# Substitutions in a nanobody against a YgiT-type zinc finger protein

The target is a YgiT-type zinc finger domain protein from the Terrabacteria group: MFRCQKCKKWLKNITTETDVVYDGTIYHATNVPAKICPECGKITIYEIIQERIVQYATQRNVKNIDYAECENEEASASQLIL

The starting nanobody is: QVQLVESGGGLVQPGGSLRLSCAASGFTIRMATVGWYRQAPGKQRELVARFHTLLPPTYADSVKGRFTISGDNAKNTVYLQMNSLKPEDTAVYYCNAEKHDPFSDDDSESYWGQGTQVTVSS

Here is the predicted structure of the unmutated complex.
């Protein structure tokens, strides 16, 4: 989605930090990709990103992650599998 | 359980300064747009300044250069520094927060404080 549903303004790409609750556990993530409406300030984190936060944290057995670093680690691991 | 508590209003002479505070509880200001509005007797409430952690602040033309809005995420508080005050700034000042859930498409919820009186008079 490229426009705010309420304001009809073009959304901007940002990074933010957030908590996600999954199965009673609170996970904290930094450098999370998100969209912001420049008019109303609504921040949206897409469902696939929410799911990846939990996946990255549980795979690493931690409650705090840097999302961008997790993405880089996953990309590097994939490149080694030629 | 969302609360906004304003403070810092009072009586001040023209040219003076005041700093208003809006302390928030029940949500984090990182996930909200927080604004100061004012309403003088017989007038409609008007936006004075708007703060968001990730966006540039905005100001009404009548206060640009004199008022500064800022936030302190650690204290969960938004401030309005009012300098060079004029009699025309006399009003009740209200804090407003539009709280958003980043994981939902639902409309934002809007919350208001009780207001704090600012009077600029000789």

The site is mostly strand and loop, covering parts of target I14–V20 and I36–I45, plus Q50 on a helix. The binder's CDR1 meets target E17 and C40, CDR2 lies against I36, P38, G41 and I43, and CDR3 runs along G41–I45 and reaches T18, V20 and Q50. Numbering is sequential along each chain and follows no antibody scheme.

All structures and effects of substitutions here are computed, and none is measured. Each design is compared with the parent sequence, meaning the best one so far.

## 1. L54→M/P102→T

For binding the target, L54→M/P102→T is predicted to be detrimental. In the parent, binder L54 only grazes the target, while P102 packs against target I43 and I45 and forms a backbone hydrogen bond with I45. The variant has no reliable pose. Threonine may loosen a loop that proline holds in shape, but the two substitutions cannot be separated.

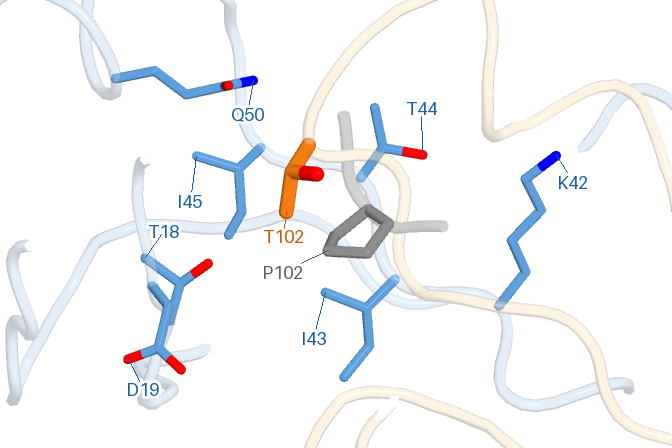
P102→T near target I43 and I45, with the old side chain gray, the new one orange and target residues blue. In every panel, a dashed line is a polar contact in that particular model; the text counts only contacts that most of the models share.

## 2. H100→L/P102→L

Carrying H100→L/P102→L, the nanobody is predicted to be a weaker binder than the parent. Binder H100 rests on target G41 and K42, and leucine offers no polar group to that lysine. The other leucine removes the proline ring beside target I43 and I45. With the variant's placement uncertain, either could be responsible.

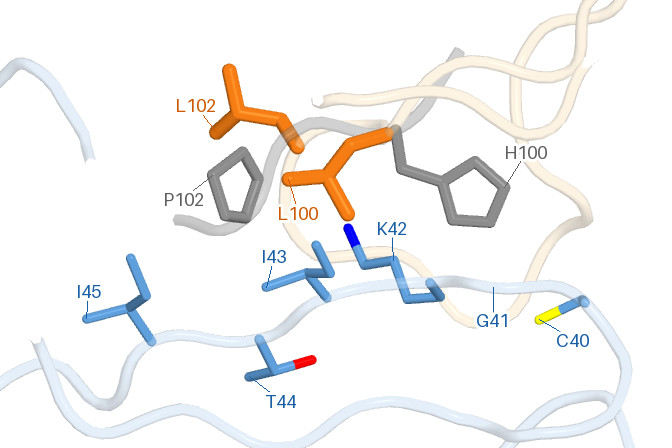
H100→L/P102→L laid onto the parent's pose, near target G41, K42, I43 and I45.

## 3. L54→Y/H100→R

With L54→Y/H100→R, the modelled interaction is stronger than the parent's. Where leucine hardly reached, binder Y54 packs on target I14, T16 and I43 and hydrogen bonds to T16. Binder M31 also gains contact with T16.

R100 packs on target K42 but brings two positive charges together, and binder D101 loses its backbone hydrogen bond to K42. The tyrosine therefore looks the likelier source of the gain, though it is not tested alone. Both substitutions carry forward.

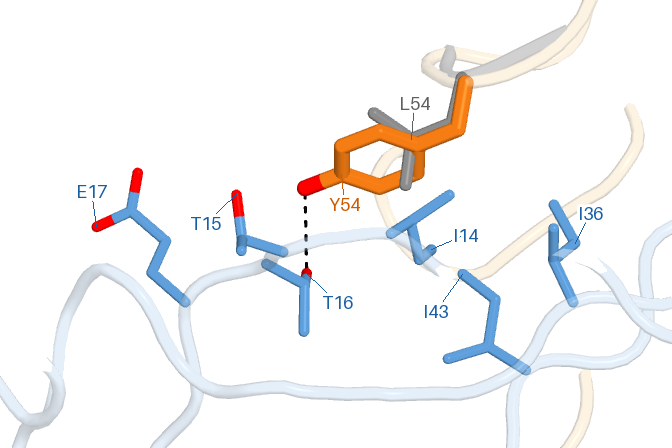
L54→Y beside target I14, T16 and I43.

## 4. L55→I/P102→Y

L55→I/P102→Y is expected to be highly detrimental to binding. Binder L55 sits on target I36 and P38, and isoleucine, branching nearer the backbone, may fit there differently. Tyrosine at 102 puts a bulky side chain in place of a compact ring. No dependable pose emerges to tell these effects apart.

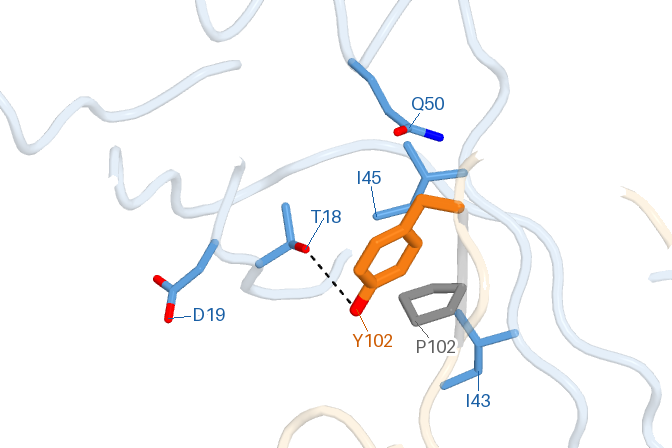
P102→Y near target T18, I43 and I45.

## 5. P102→L

With P102→L alone, the nanobody is predicted to bind much more weakly than the parent, and it cannot be placed with confidence. Leucine is hydrophobic enough for target I43 and I45, so the proline's shape probably matters: its ring restrains the backbone that hydrogen bonds to I45. That would also fit the threonine and tyrosine variants.

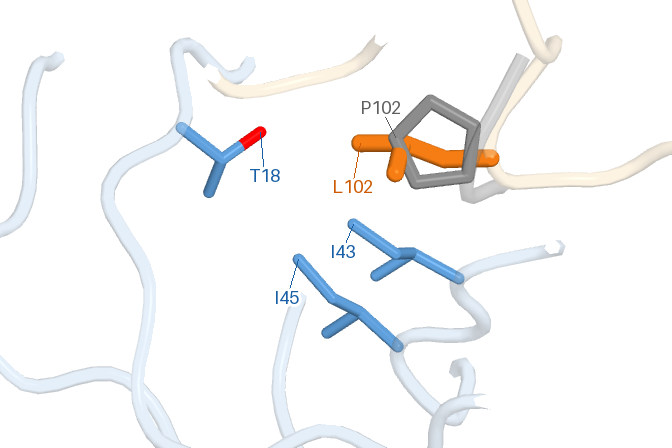
P102→L beside target T18, I43 and I45.

## 6. F103→L/S104→D

Carrying F103→L/S104→D, the binder makes a far weaker predicted interaction than the parent. Binder F103 covers target V20, I45 and Q50, and S104 makes a backbone hydrogen bond to target K42. Leucine offers less packing surface and aspartate adds a charge, but without a trustworthy pose the cause stays open.

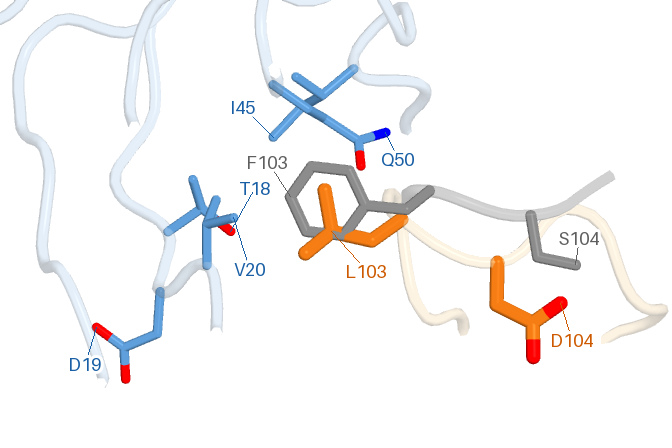
F103→L/S104→D, with target T18, V20, I45 and Q50.

## 7. R30→T/Y54→I

As far as predicted binding goes, R30→T/Y54→I is very harmful. Binder R30 forms a salt bridge with target E17, which threonine cannot do. Isoleucine lacks the ring and hydroxyl that Y54 presents to target I14, T16 and I43. Either loss could matter, and the variant's position is unresolved.

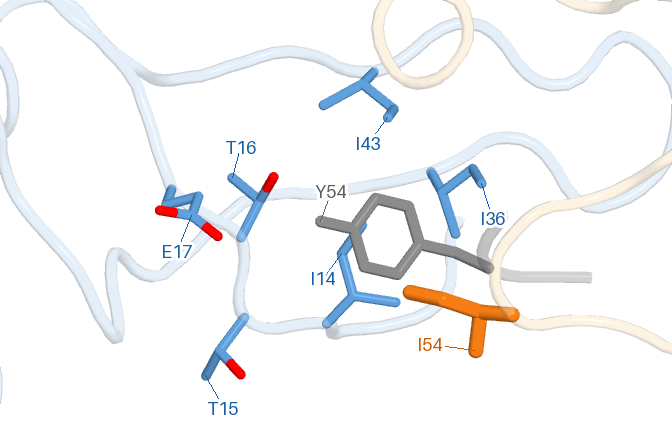
Y54→I laid onto the parent's pose, near target I14, T16 and I43.

## 8. R30→S/D101→E

R30→S/D101→E is expected to make a much weaker binder than the parent, and no convincing pose is found. Serine gives up the charge pairing with target E17, while glutamate lengthens binder D101, which only brushes target K42 and I43. The lost salt bridge is the more obvious explanation, though it is not isolated.

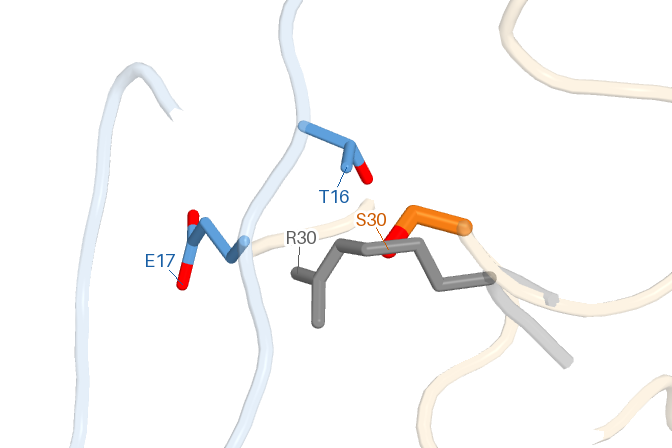
R30→S near target T16 and E17.

## 9. Y54→L/S104→N

With Y54→L/S104→N, the computed interaction falls far below the parent's. Returning to leucine removes the hydroxyl that bonds to target T16, and asparagine enlarges the serine beside target K42. The starting design does dock with L54, so S104→N or the presence of R100 may contribute to this variant's lack of a clear pose.

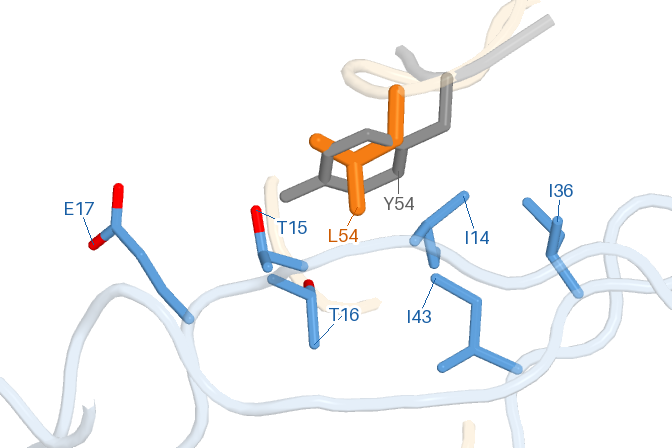
Y54→L beside target I14, T16 and I43.

## 10. R100→D/D106→K

For binding the target, R100→D/D106→K is predicted to be beneficial. Binder D100 still packs on target K42, now with a complementary charge, and binder D101 regains its backbone hydrogen bond to that lysine. Position 106 scarcely meets K42 before or after. Relief of repulsion at 100 is thus the plausible explanation, although the substitutions come together. Both enter the parent sequence.

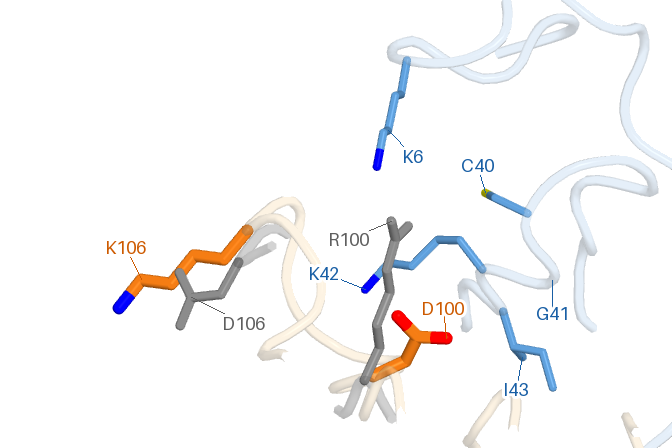
R100→D/D106→K, with target K6, G41 and K42.

## 11. R30→Q/T33→K

Carrying R30→Q/T33→K, the nanobody is predicted to bind less well than the parent. Binder Q30 still packs on target E17 and adds a hydrogen bond to T16, but the salt bridge is gone. Binder K33 keeps threonine's hydrogen bond to the target C40 backbone and adds packing there. The new contacts apparently do not repay the lost charge pair, though the lysine may have its own cost.

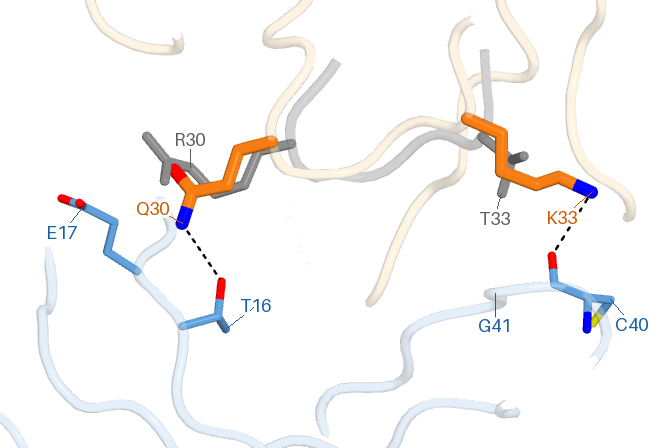
R30→Q/T33→K near target T16, E17 and C40.

## 12. M31→Q/F103→H

With M31→Q/F103→H, the modelled interaction is much weaker than the parent's. Binder Q31 trades methionine's packing on target T16 for hydrogen bonds to T16 and the E17 backbone, while staying on I43. Binder H103 hydrogen bonds to target T18, Q50 and the D19 backbone but no longer packs on V20 or I45. Polar groups must shed water to make such bonds, so these may be poor compensation for hydrophobic contact.

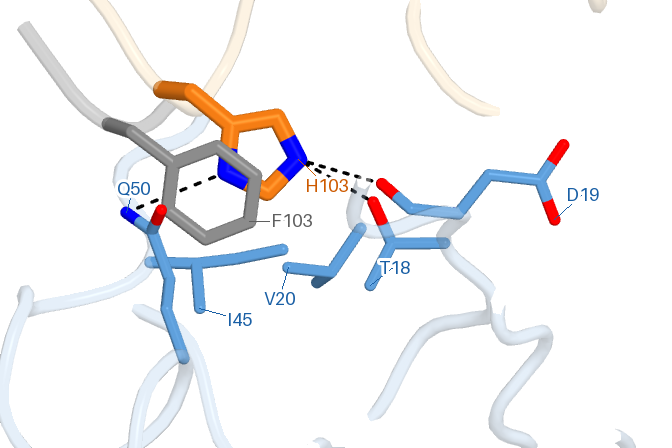
F103→H among target T18, D19, V20, I45 and Q50.

## 13. Y54→F/D100→E

Y54→F/D100→E is predicted to be strongly detrimental to binding. Phenylalanine removes the hydroxyl that bonds to target T16, and glutamate keeps the negative charge beside target K42 on a longer side chain. Both are conservative substitutions, yet the pose becomes unreliable, leaving their separate effects unclear.

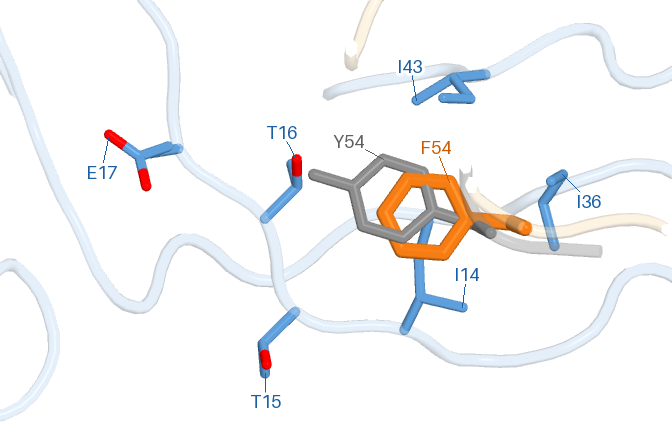
Y54→F, from the double substitution, near target I14, T16 and I43.

## 14. Y54→F

With only Y54→F, the nanobody is expected to bind far more weakly than the parent. The ring still packs on target I14, T16 and I43, and also reaches I36, but the hydrogen bond to T16 disappears. Since only a hydroxyl is removed, that bond appears central to tyrosine's contribution. Its loss fits the other replacements of Y54 too.

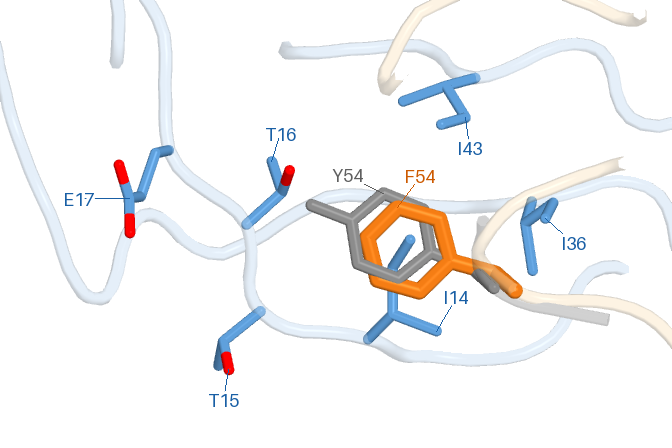
Y54→F among target I14, T16, I36 and I43.

## 15. M31→F

Carrying M31→F, the binder forms a stronger predicted interaction than the parent. Binder F31 keeps methionine's packing on target T16 and I43 and extends it to T18. A broad, rigid ring probably covers the isoleucine and the threonine methyl groups better than a flexible chain does. F31 joins the parent sequence.

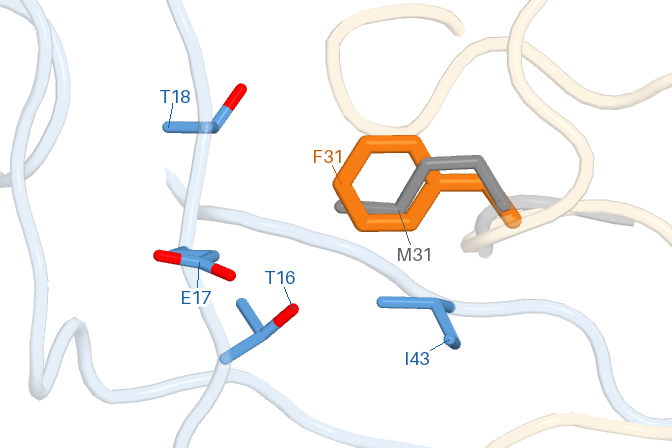
M31→F against target T16, T18 and I43.

## 16. Y54→S/F103→Y

For predicted binding, Y54→S/F103→Y is a large setback. Binder S54 has a hydroxyl but makes no bond to target T16 and only skims I14, I36 and I43. Binder F31 also loses its packing on T16. Binder Y103 keeps the contacts with target V20, I45 and Q50 and adds hydrogen bonds to T18 and the D19 backbone. The damage more likely comes from position 54, but Y103 is not tested alone.

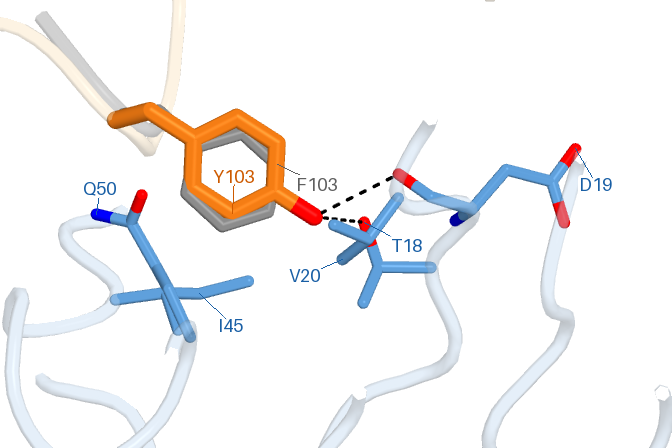
F103→Y near target T18, D19, V20, I45 and Q50.

## The best design

Design 15 is the best overall, with a confidently modelled interface and far better predicted binding than the start. It carries M31→F/L54→Y/H100→D/D106→K.

Its sequence is: QVQLVESGGGLVQPGGSLRLSCAASGFTIRFATVGWYRQAPGKQRELVARFHTYLPPTYADSVKGRFTISGDNAKNTVYLQMNSLKPEDTAVYYCNAEKDDPFSDKDSESYWGQGTQVTVSS

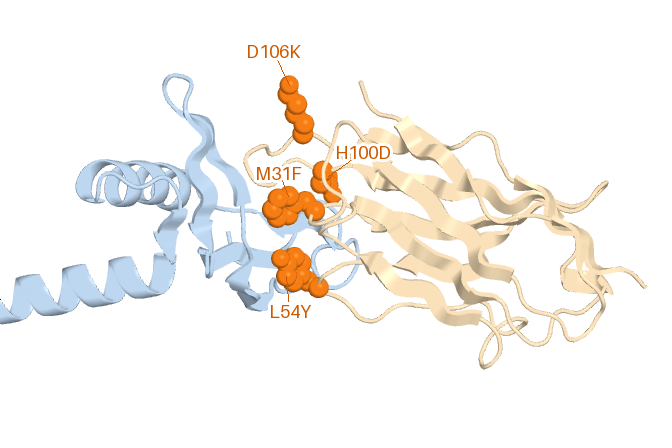
The final complex, with the target pale blue, the binder pale orange and side chains that differ from the start as orange spheres.

## What this target wants from a binder

The predictions favor aromatic packing around target T16 and I43, with phenylalanine at binder 31 and tyrosine at 54, whose hydroxyl bonds to T16. They also favor proline at binder 102, against target I43 and I45. Single substitutions support all three choices.

On less direct evidence, they favor phenylalanine at binder 103 over target V20 and I45, and complementary charges: binder R30 with target E17, and binder D100 with target K42, both salt bridges in the final model. Binder H52 on target G41 and I43, L55 on I36 and P38, and backbone hydrogen bonds from binder D101 and S104 to K42 complete the interface.

The predictions argue against replacing binder P102 or Y54, even conservatively. More tentatively, they disfavor neutralizing R30, placing a positive charge at 100, and trading hydrophobic packing at 31 and 103 for extra hydrogen bonds.